# Side-chain preferences of a minibinder against TorS

The target is the hybrid sensory histidine kinase TorS from Enterobacteriaceae.

Target sequence: MVRRLLLLGNAVQALETLQNSEPFAAALVDFDLPDIDGITLARQLAQQYPSLVLIGFSAHVIDETLRQRTSSLFRGIIPKPVPREVLGQLLAHYLQLQVNNDQPLDVSQLNEDAHLMGAEKIHEWLILFKQHALPLLDEIDIARASQDNEKIKRAAHQLKSSCSSLGMRSASQQCAQLEQQPLSAPLPHEEITRSVAALEAWLIRKT

Starting minibinder sequence: RREEQVREHREAAEEKVELLIEIFGDNKPFLKLMFLIAYLRFKARLPPGMSEEEFEELFEELRERIAQ

The two are predicted to dock like this:
Amino acid sequence: MVRRLLLLGNAVQALETLQNSEPFAAALVDFDLPDIDGITLARQLAQQYPSLVLIGFSAHVIDETLRQRTSSLFRGIIPKPVPREVLGQLLAHYLQLQVNNDQPLDVSQLNEDAHLMGAEKIHEWLILFKQHALPLLDEIDIARASQDNEKIKRAAHQLKSSCSSLGMRSASQQCAQLEQQPLSAPLPHEEITRSVAALEAWLIRKT
Amino acid sequence: RREEQVREHREAAEEKVELLIEIFGDNKPFLKLMFLIAYLRFKARLPPGMSEEEFEELFEELRERIAQ
Repeated sequence: MVRRLLLLGNAVQALETLQNSEPFAAALVDFDLPDIDGITLARQLAQQYPSLVLIGFSAHVIDETLRQRTSSLFRGIIPKPVPREVLGQLLAHYLQLQVNNDQPLDVSQLNEDAHLMGAEKIHEWLILFKQHALPLLDEIDIARASQDNEKIKRAAHQLKSSCSSLGMRSASQQCAQLEQQPLSAPLPHEEITRSVAALEAWLIRKT
Repeated sequence: RREEQVREHREAAEEKVELLIEIFGDNKPFLKLMFLIAYLRFKARLPPGMSEEEFEELFEELRERIAQ
């Protein structure tokens, strides 16, 4: 697994390496490259090698702006510095996601939160999320039945933001679809249930 | 340079809390949860020039805004 990983420290060398060698499963893209912006390199790689899994590696603060710029390009972003054991676990996890194309969690965000604040805090957030999300899901059911476009949009908007905050990426995307097409998009109930179960499983592995 | 980082941190925190009020203003229990998450994330990334006392004062002011 690790021997299929390309560490990119130079954009010209990276492109030559990819052209002249057997295919790689993933590339670790350093955002601090000396000759090119790592996001620009990732975009070029995604165009030339659509099967290549891109994983970001950044010393910069991973805030909402950076997430918006990178969410369509990278499977995840690993912060620097990171202990070797954690790096290995993150890489193994992201490469398994390549095999499984139905991944509900933003593991990069969750690992950063656990690193900074502890997994126990994420567990506390999940408990509170479940208490507040059920009323919003009920509101969506009622509003969908009565075709109340604005109530659906409001509840979907709140769920989208809260799911995103807890790393429930696919649930947040479904809520975004519902916000845009309130009367026709799939309801997010099943995806939220699946994402909560996935996050609970992830939390068990962190303890 | 450190003063600029502190100003940017304060502005980001204020902007985030104003966004939370816009999104969750009619859902006070959820607003409080989202505020707590934001508070902890900003506290975890406290810039070198910002004291813990200064940070807590900022977020006490922001907490009063969500209580309205």

Every structure and every judgement of binding here comes from computation rather than experiment.

## Step 1. R41V

Under R41V, predicted affinity for the target goes down. In the starting design, R41 on the binder's second helix forms a salt bridge with target D113 and a hydrogen bond to the backbone of target S165. Valine can do neither, which may explain why the variant cannot be placed reliably on TorS. The starting design remains the baseline.

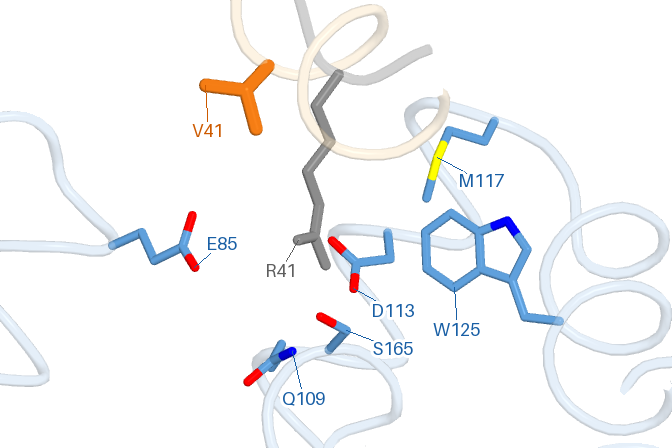
R41V near target D113, M117, W125 and S165, with the old side chain in gray, the new one in orange and target residues in blue. Throughout, dashed lines are the polar contacts of just the one model drawn; only those that persist from model to model count as bonds in the text.

## Step 2. L33I and I37F

If the binder carries L33I and I37F, it is expected to bind about as strongly as the baseline. Both second-helix positions keep their partners and add one: I33 reaches target W125 alongside L128 and H132, and F37 reaches target M117 alongside W125. Binder D26 meanwhile loses its packing against target R154. The added hydrophobic contact brings no evident net gain, and neither mutation is kept.

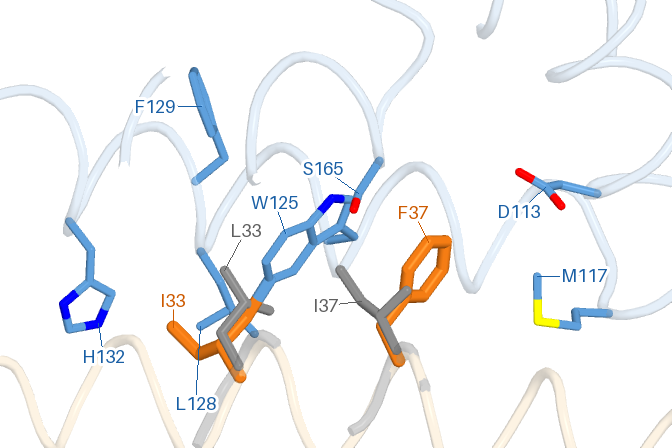
L33I and I37F with target M117, W125, L128 and H132.

## Step 3. I37W and L40D

The prediction is that I37W and L40D together greatly strengthen binding. Where I37 meets only target W125, tryptophan extends to F129, S162, S165 and L166 as well. A turn further along the helix, D40 gives up leucine's contact with target M117 for a salt bridge to K121 and a hydrogen bond to W125, plausible partners for a carboxylate.

Other contacts shift too: binder R41 now lies against target W125, for example, while binder F30 leaves target F129. This step cannot divide the credit between the mutations, and both enter the baseline.

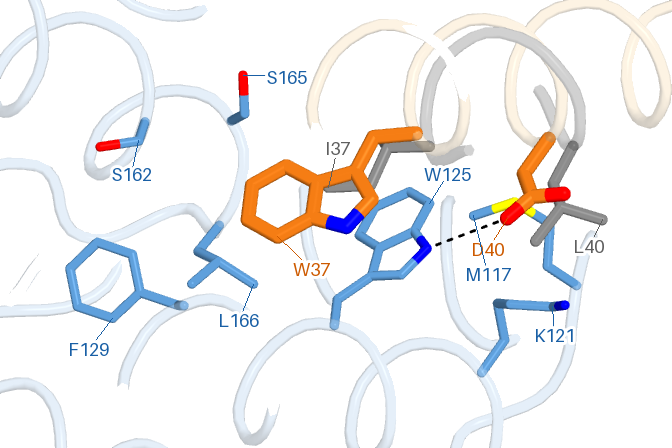
I37W and L40D with target K121, W125, F129, S165 and L166.

## Step 4. F42S

The F42S variant is compared with the baseline, and its predicted binding is judged far worse. F42, on the binder's second helix, has no stable contact with TorS, so contacts do not explain why the variant lacks a dependable binding mode. The ring may support the binder's own fold. F42 stays.

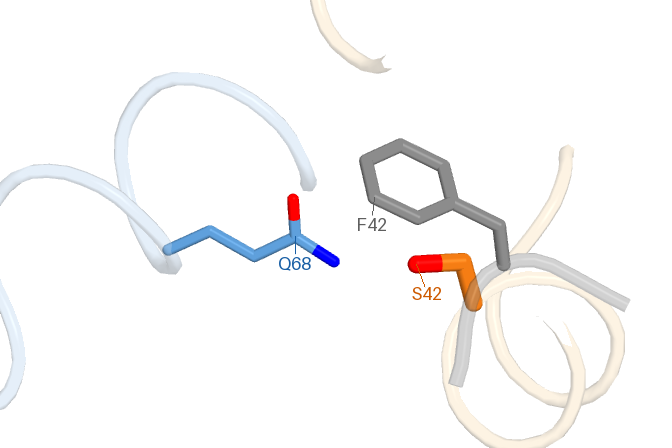
F42S laid onto the baseline's pose, with target Q68.

## Step 5. I23Q and F24R

Under I23Q and F24R, computed affinity drops sharply. On the binder's first helix, I23 and F24 both rest against target Q158 and S161, and I23 also meets H157 and hydrogen bonds to Q158 through the backbone. No reliable complex emerges for the variant. Although polar, this patch may be better covered by hydrophobic side chains. The baseline is unchanged.

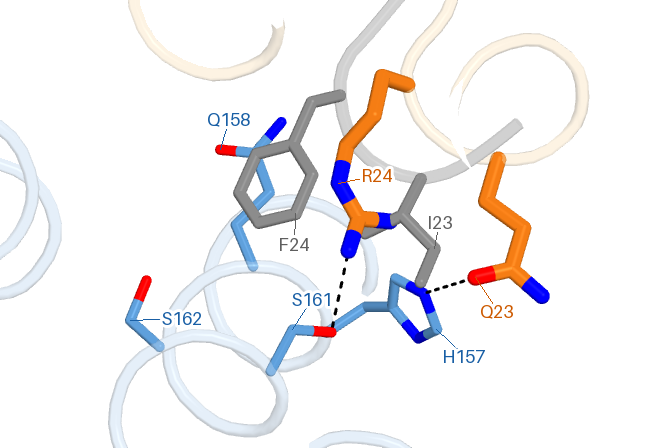
I23Q and F24R with target H157, Q158 and S161.

## Step 6. E8H and F24E

If the binder is mutated by E8H and F24E, it is predicted to bind much less strongly. E8, on the first helix, makes no lasting target contact, whereas F24 covers target Q158 and S161. Replacing that ring with a charge is the likelier cause, but the variant's placement is uncertain and E8H is not tested alone. Both are discarded.

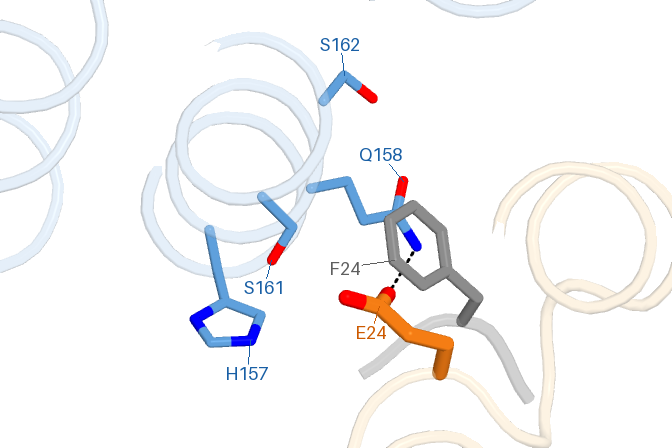
F24E with target H157, Q158, S161 and S162.

## Step 7. F24M and R41K

The expectation is that F24M with R41K weakens binding severely. The variant has no well-defined position on TorS, although both mutations are conservative. Methionine lacks the flat ring that meets target Q158 and S161, and lysine lacks the guanidinium group that lets arginine engage target D113 and the S165 backbone together. Preserving hydrophobicity and charge seems insufficient for at least one position, and the pair is dropped.

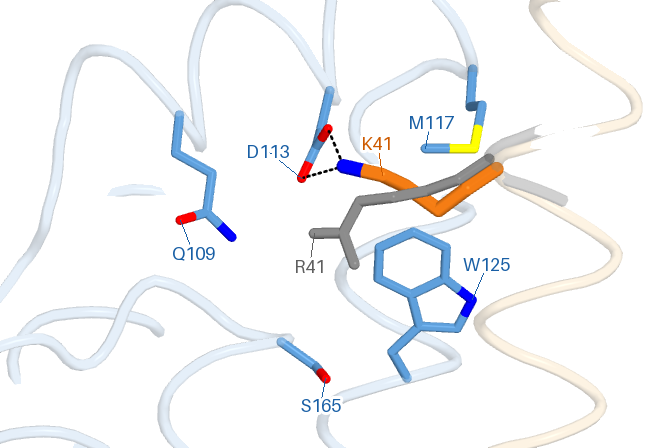
R41K with target D113, M117, W125 and S165.

## Step 8. R1G and F30M

The variant with R1G and F30M is set against the baseline, and its modelled binding is judged better. The binder's first residue makes no persistent target contact in either form. On the second helix, F30 touches target H132, L136 and S162, while M30 retains only H132. Contacts therefore do not explain the gain; flexible methionine may fit more easily, but R1G could also contribute. Both are carried forward.

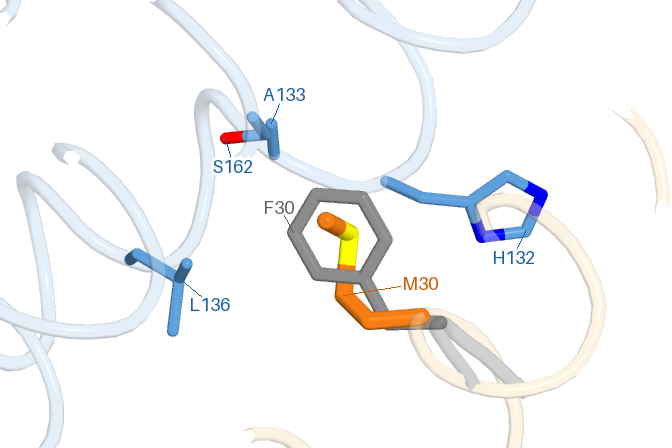
F30M with target H132, A133, L136 and S162.

## Step 9. R41N and A44Q

Under R41N and A44Q, expected affinity falls steeply. Asparagine is neutral and cannot reproduce the salt bridge from R41 to target D113. A turn along the second helix, glutamine puts a larger, polar group where alanine's methyl meets target L116 and M117. Either could account for the absence of a trustworthy complex, and neither is retained.

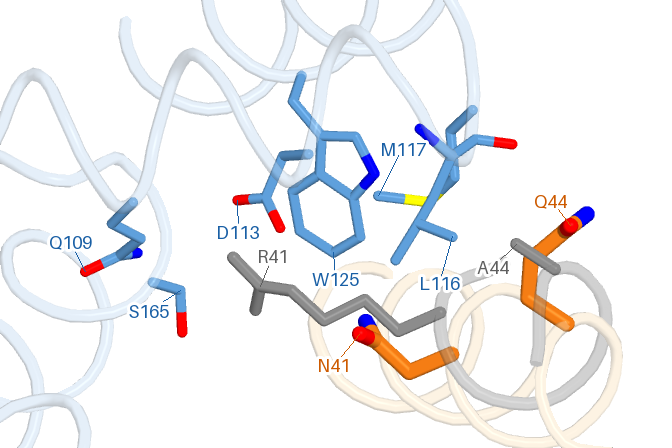
R41N and A44Q with target D113, L116, M117 and S165.

## Step 10. N27S and A44T

If the binder takes N27S and A44T, it is predicted to bind far less strongly. N27, in the loop between the first two helices, hydrogen bonds to target Q158, which the shorter serine only grazes. T44 keeps alanine's contacts with target L116 and M117. The lost hydrogen bond is the visible difference, though branched threonine may also suit the helix poorly. The baseline stands.

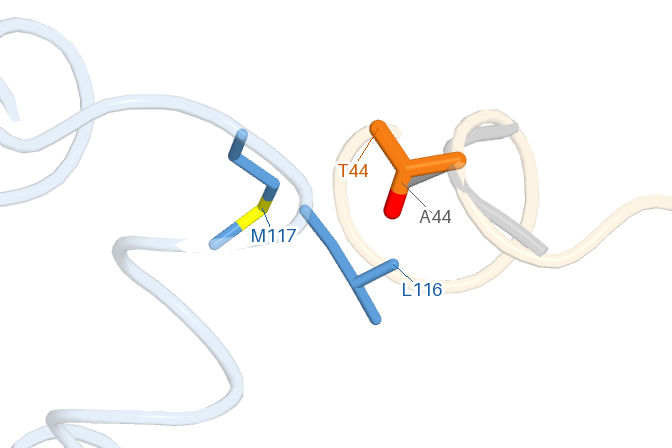
A44T with target L116 and M117.

## Step 11. M34Q and A44E

The prediction is that M34Q and A44E greatly weaken binding. On the second helix, Q34 replaces methionine's packing against target S162 with a hydrogen bond, and E44 still lies against target L116 and M117. The contacts persist, but stripping water from polar groups, particularly a carboxylate beside hydrophobic residues, may cost more than the new bond returns. Both are set aside.

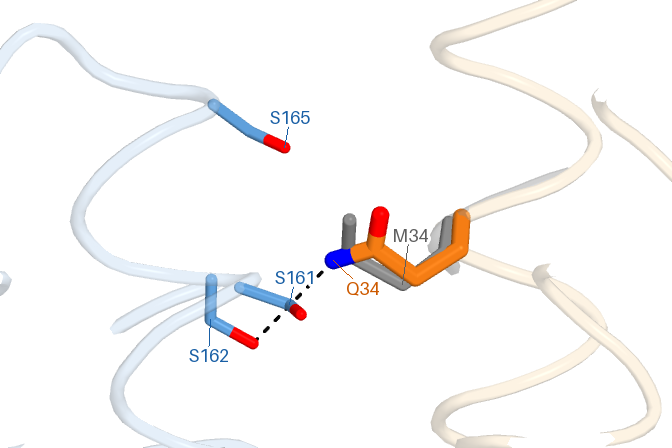
M34Q with target S161, S162 and S165.

## Step 12. F24K and R41S

The variant with F24K and R41S is assessed against the baseline, and its computed binding is judged much worse. It removes both the ring over target Q158 and S161 and the arginine paired with target D113. With a likely anchor gone from each helix, no credible bound arrangement is found. Neither mutation is adopted.

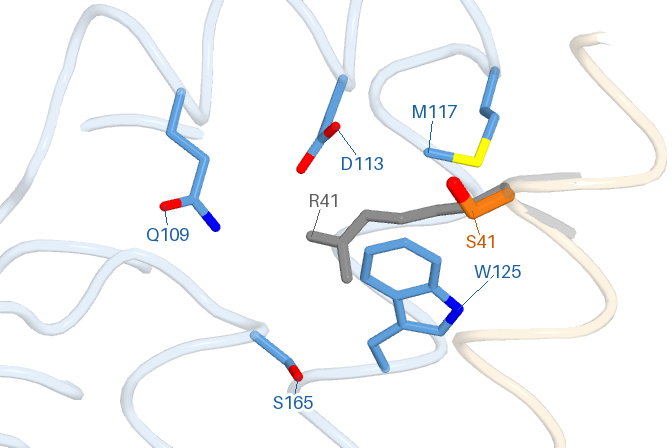
R41S with target D113, M117, W125 and S165.

## Step 13. F24T and M30N

Under F24T and M30N, modelled affinity goes down by a wide margin. Smaller, polar side chains replace those resting on target Q158 and S161 (F24) and target H132 (M30). Loss of hydrophobic surface is a reasonable explanation, although the complex is too uncertain for new contacts to be read. The baseline keeps F24 and M30.

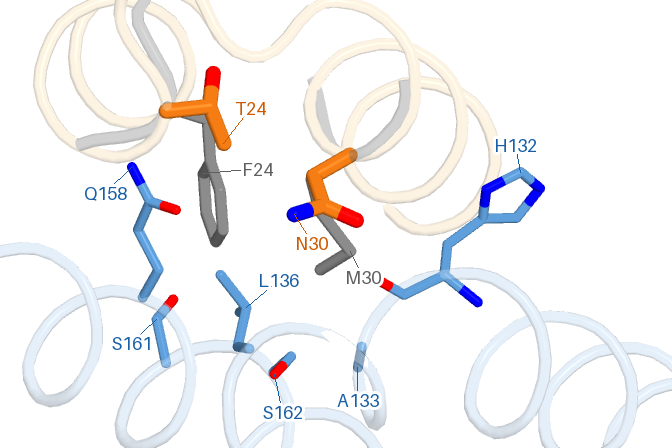
F24T and M30N laid onto the baseline's pose, with target H132, L136, Q158 and S161.

## Step 14. D26L and A44L

If the binder carries D26L and A44L, it is expected to bind much more weakly. Loop residue D26 forms a salt bridge with target R154 and a hydrogen bond with Q158, neither available to a leucine side chain. At position 44, leucine matches the hydrophobic character of target L116 and M117 but may be too bulky. The variant has no settled placement and is not kept.

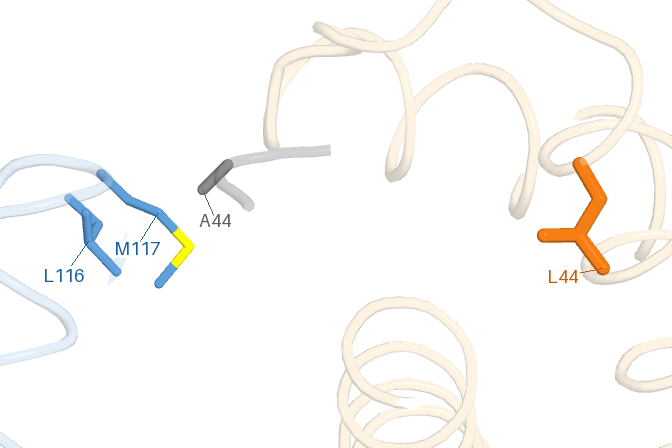
A44L laid onto the baseline's pose, with target L116 and M117.

## Step 15. F24Y and A44G

The expectation is that F24Y with A44G weakens binding. Y24 preserves the ring's contacts with target Q158 and S161, adding hydrogen bonds to S161 and the backbones of Q158 and S162. G44 loses target M117 and scarcely reaches L116. Removing the methyl group, loosening the helix or burying the hydroxyl could each outweigh the new bonds. The baseline is retained.

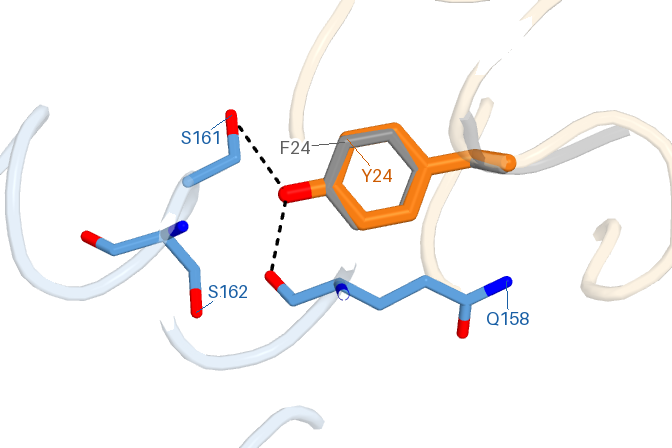
F24Y with target Q158, S161 and S162.

## Step 16. I23V and D26G

The variant with I23V and D26G is compared with the baseline, and its predicted binding is judged worse. V23 keeps target H157 and Q158, including the backbone hydrogen bond, but no longer reaches S161. G26 gives up the links to target R154 and Q158, probably the greater loss. Neither mutation goes forward.

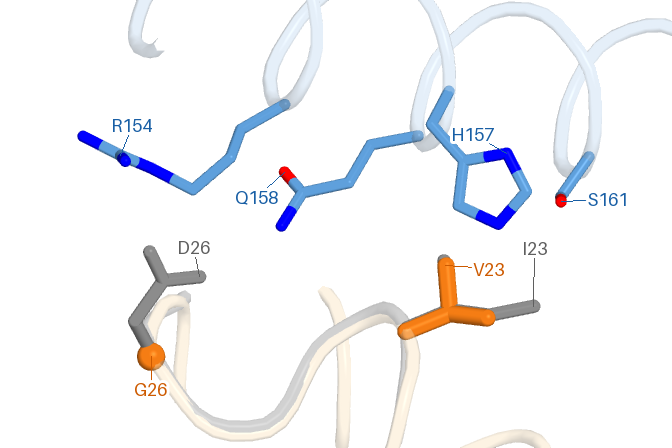
I23V and D26G with target R154, H157, Q158 and S161.

## Step 17. W37I

Under W37I, predicted affinity goes up. The restored isoleucine touches only target W125, giving up tryptophan's contacts with F129, S165 and L166. Its neighbours adjust: binder L33 gains target W125 and F129, and binder L36 gains W125, although binder I23 loses target S161.

The smaller residue may let the second helix settle more closely around W125. The result also suggests that L40D drives the gain in step 3, though positions 1 and 30 now differ. W37I joins the baseline.

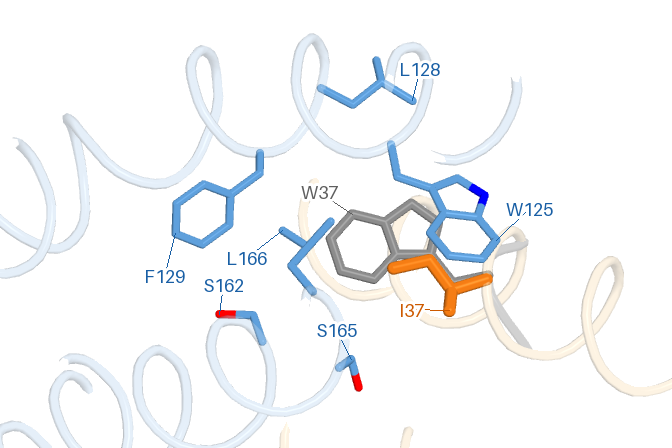
W37I with target W125, F129, S165 and L166.

## Step 18. M30V

If the binder is mutated by M30V, it is predicted to bind about as strongly. Valine keeps target H132 and exchanges L136 for A133, while binder I23 gains a backbone hydrogen bond to target R154. The site appears to accept either aliphatic side chain, and M30 stays.

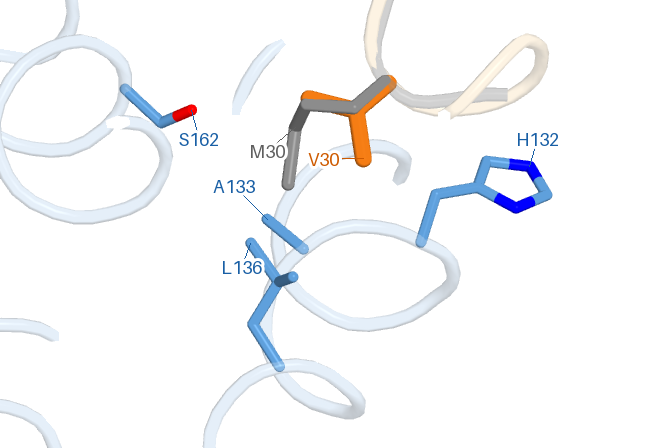
M30V with target H132, A133 and L136.

## The final design and the preferences of TorS

The best design is the baseline from step 17. It differs from the start by R1G, F30M and L40D and is predicted to bind far better, with a confidently modelled interface.

Final sequence: GREEQVREHREAAEEKVELLIEIFGDNKPMLKLMFLIAYDRFKARLPPGMSEEEFEELFEELRERIAQ

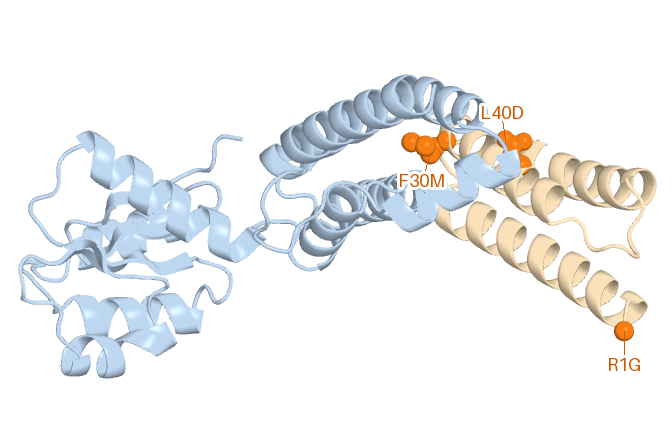
The whole final complex, with TorS in pale blue, the binder in pale orange and side chains that differ from the start as orange spheres.

On the binder's second helix, the predictions favor aliphatic side chains around target W125, supplied by L33, L36 and I37, followed by complementary charges: D40, R41 and R45 pair with target K121, D113 and E112, respectively. Isoleucine is preferred to tryptophan at 37 despite its smaller footprint. Position 30 accepts methionine or valine beside target H132, and M34 covers target S162. Alanine appears best at 44, beside target M117, although every replacement there comes with a second mutation.

On the first helix and adjoining loop, the predictions favor hydrophobic I23 and F24 over target H157, Q158 and S161, with acidic D26 facing target R154 and N27 hydrogen bonding to target Q158. These preferences also rest on paired mutations.

The predictions argue against replacing R41 or F24, since every variant that does so fares worse, and against serine in place of F42, even though that residue makes no steady contact with the target. They also caution against choosing a side chain merely because it adds contacts or hydrogen bonds.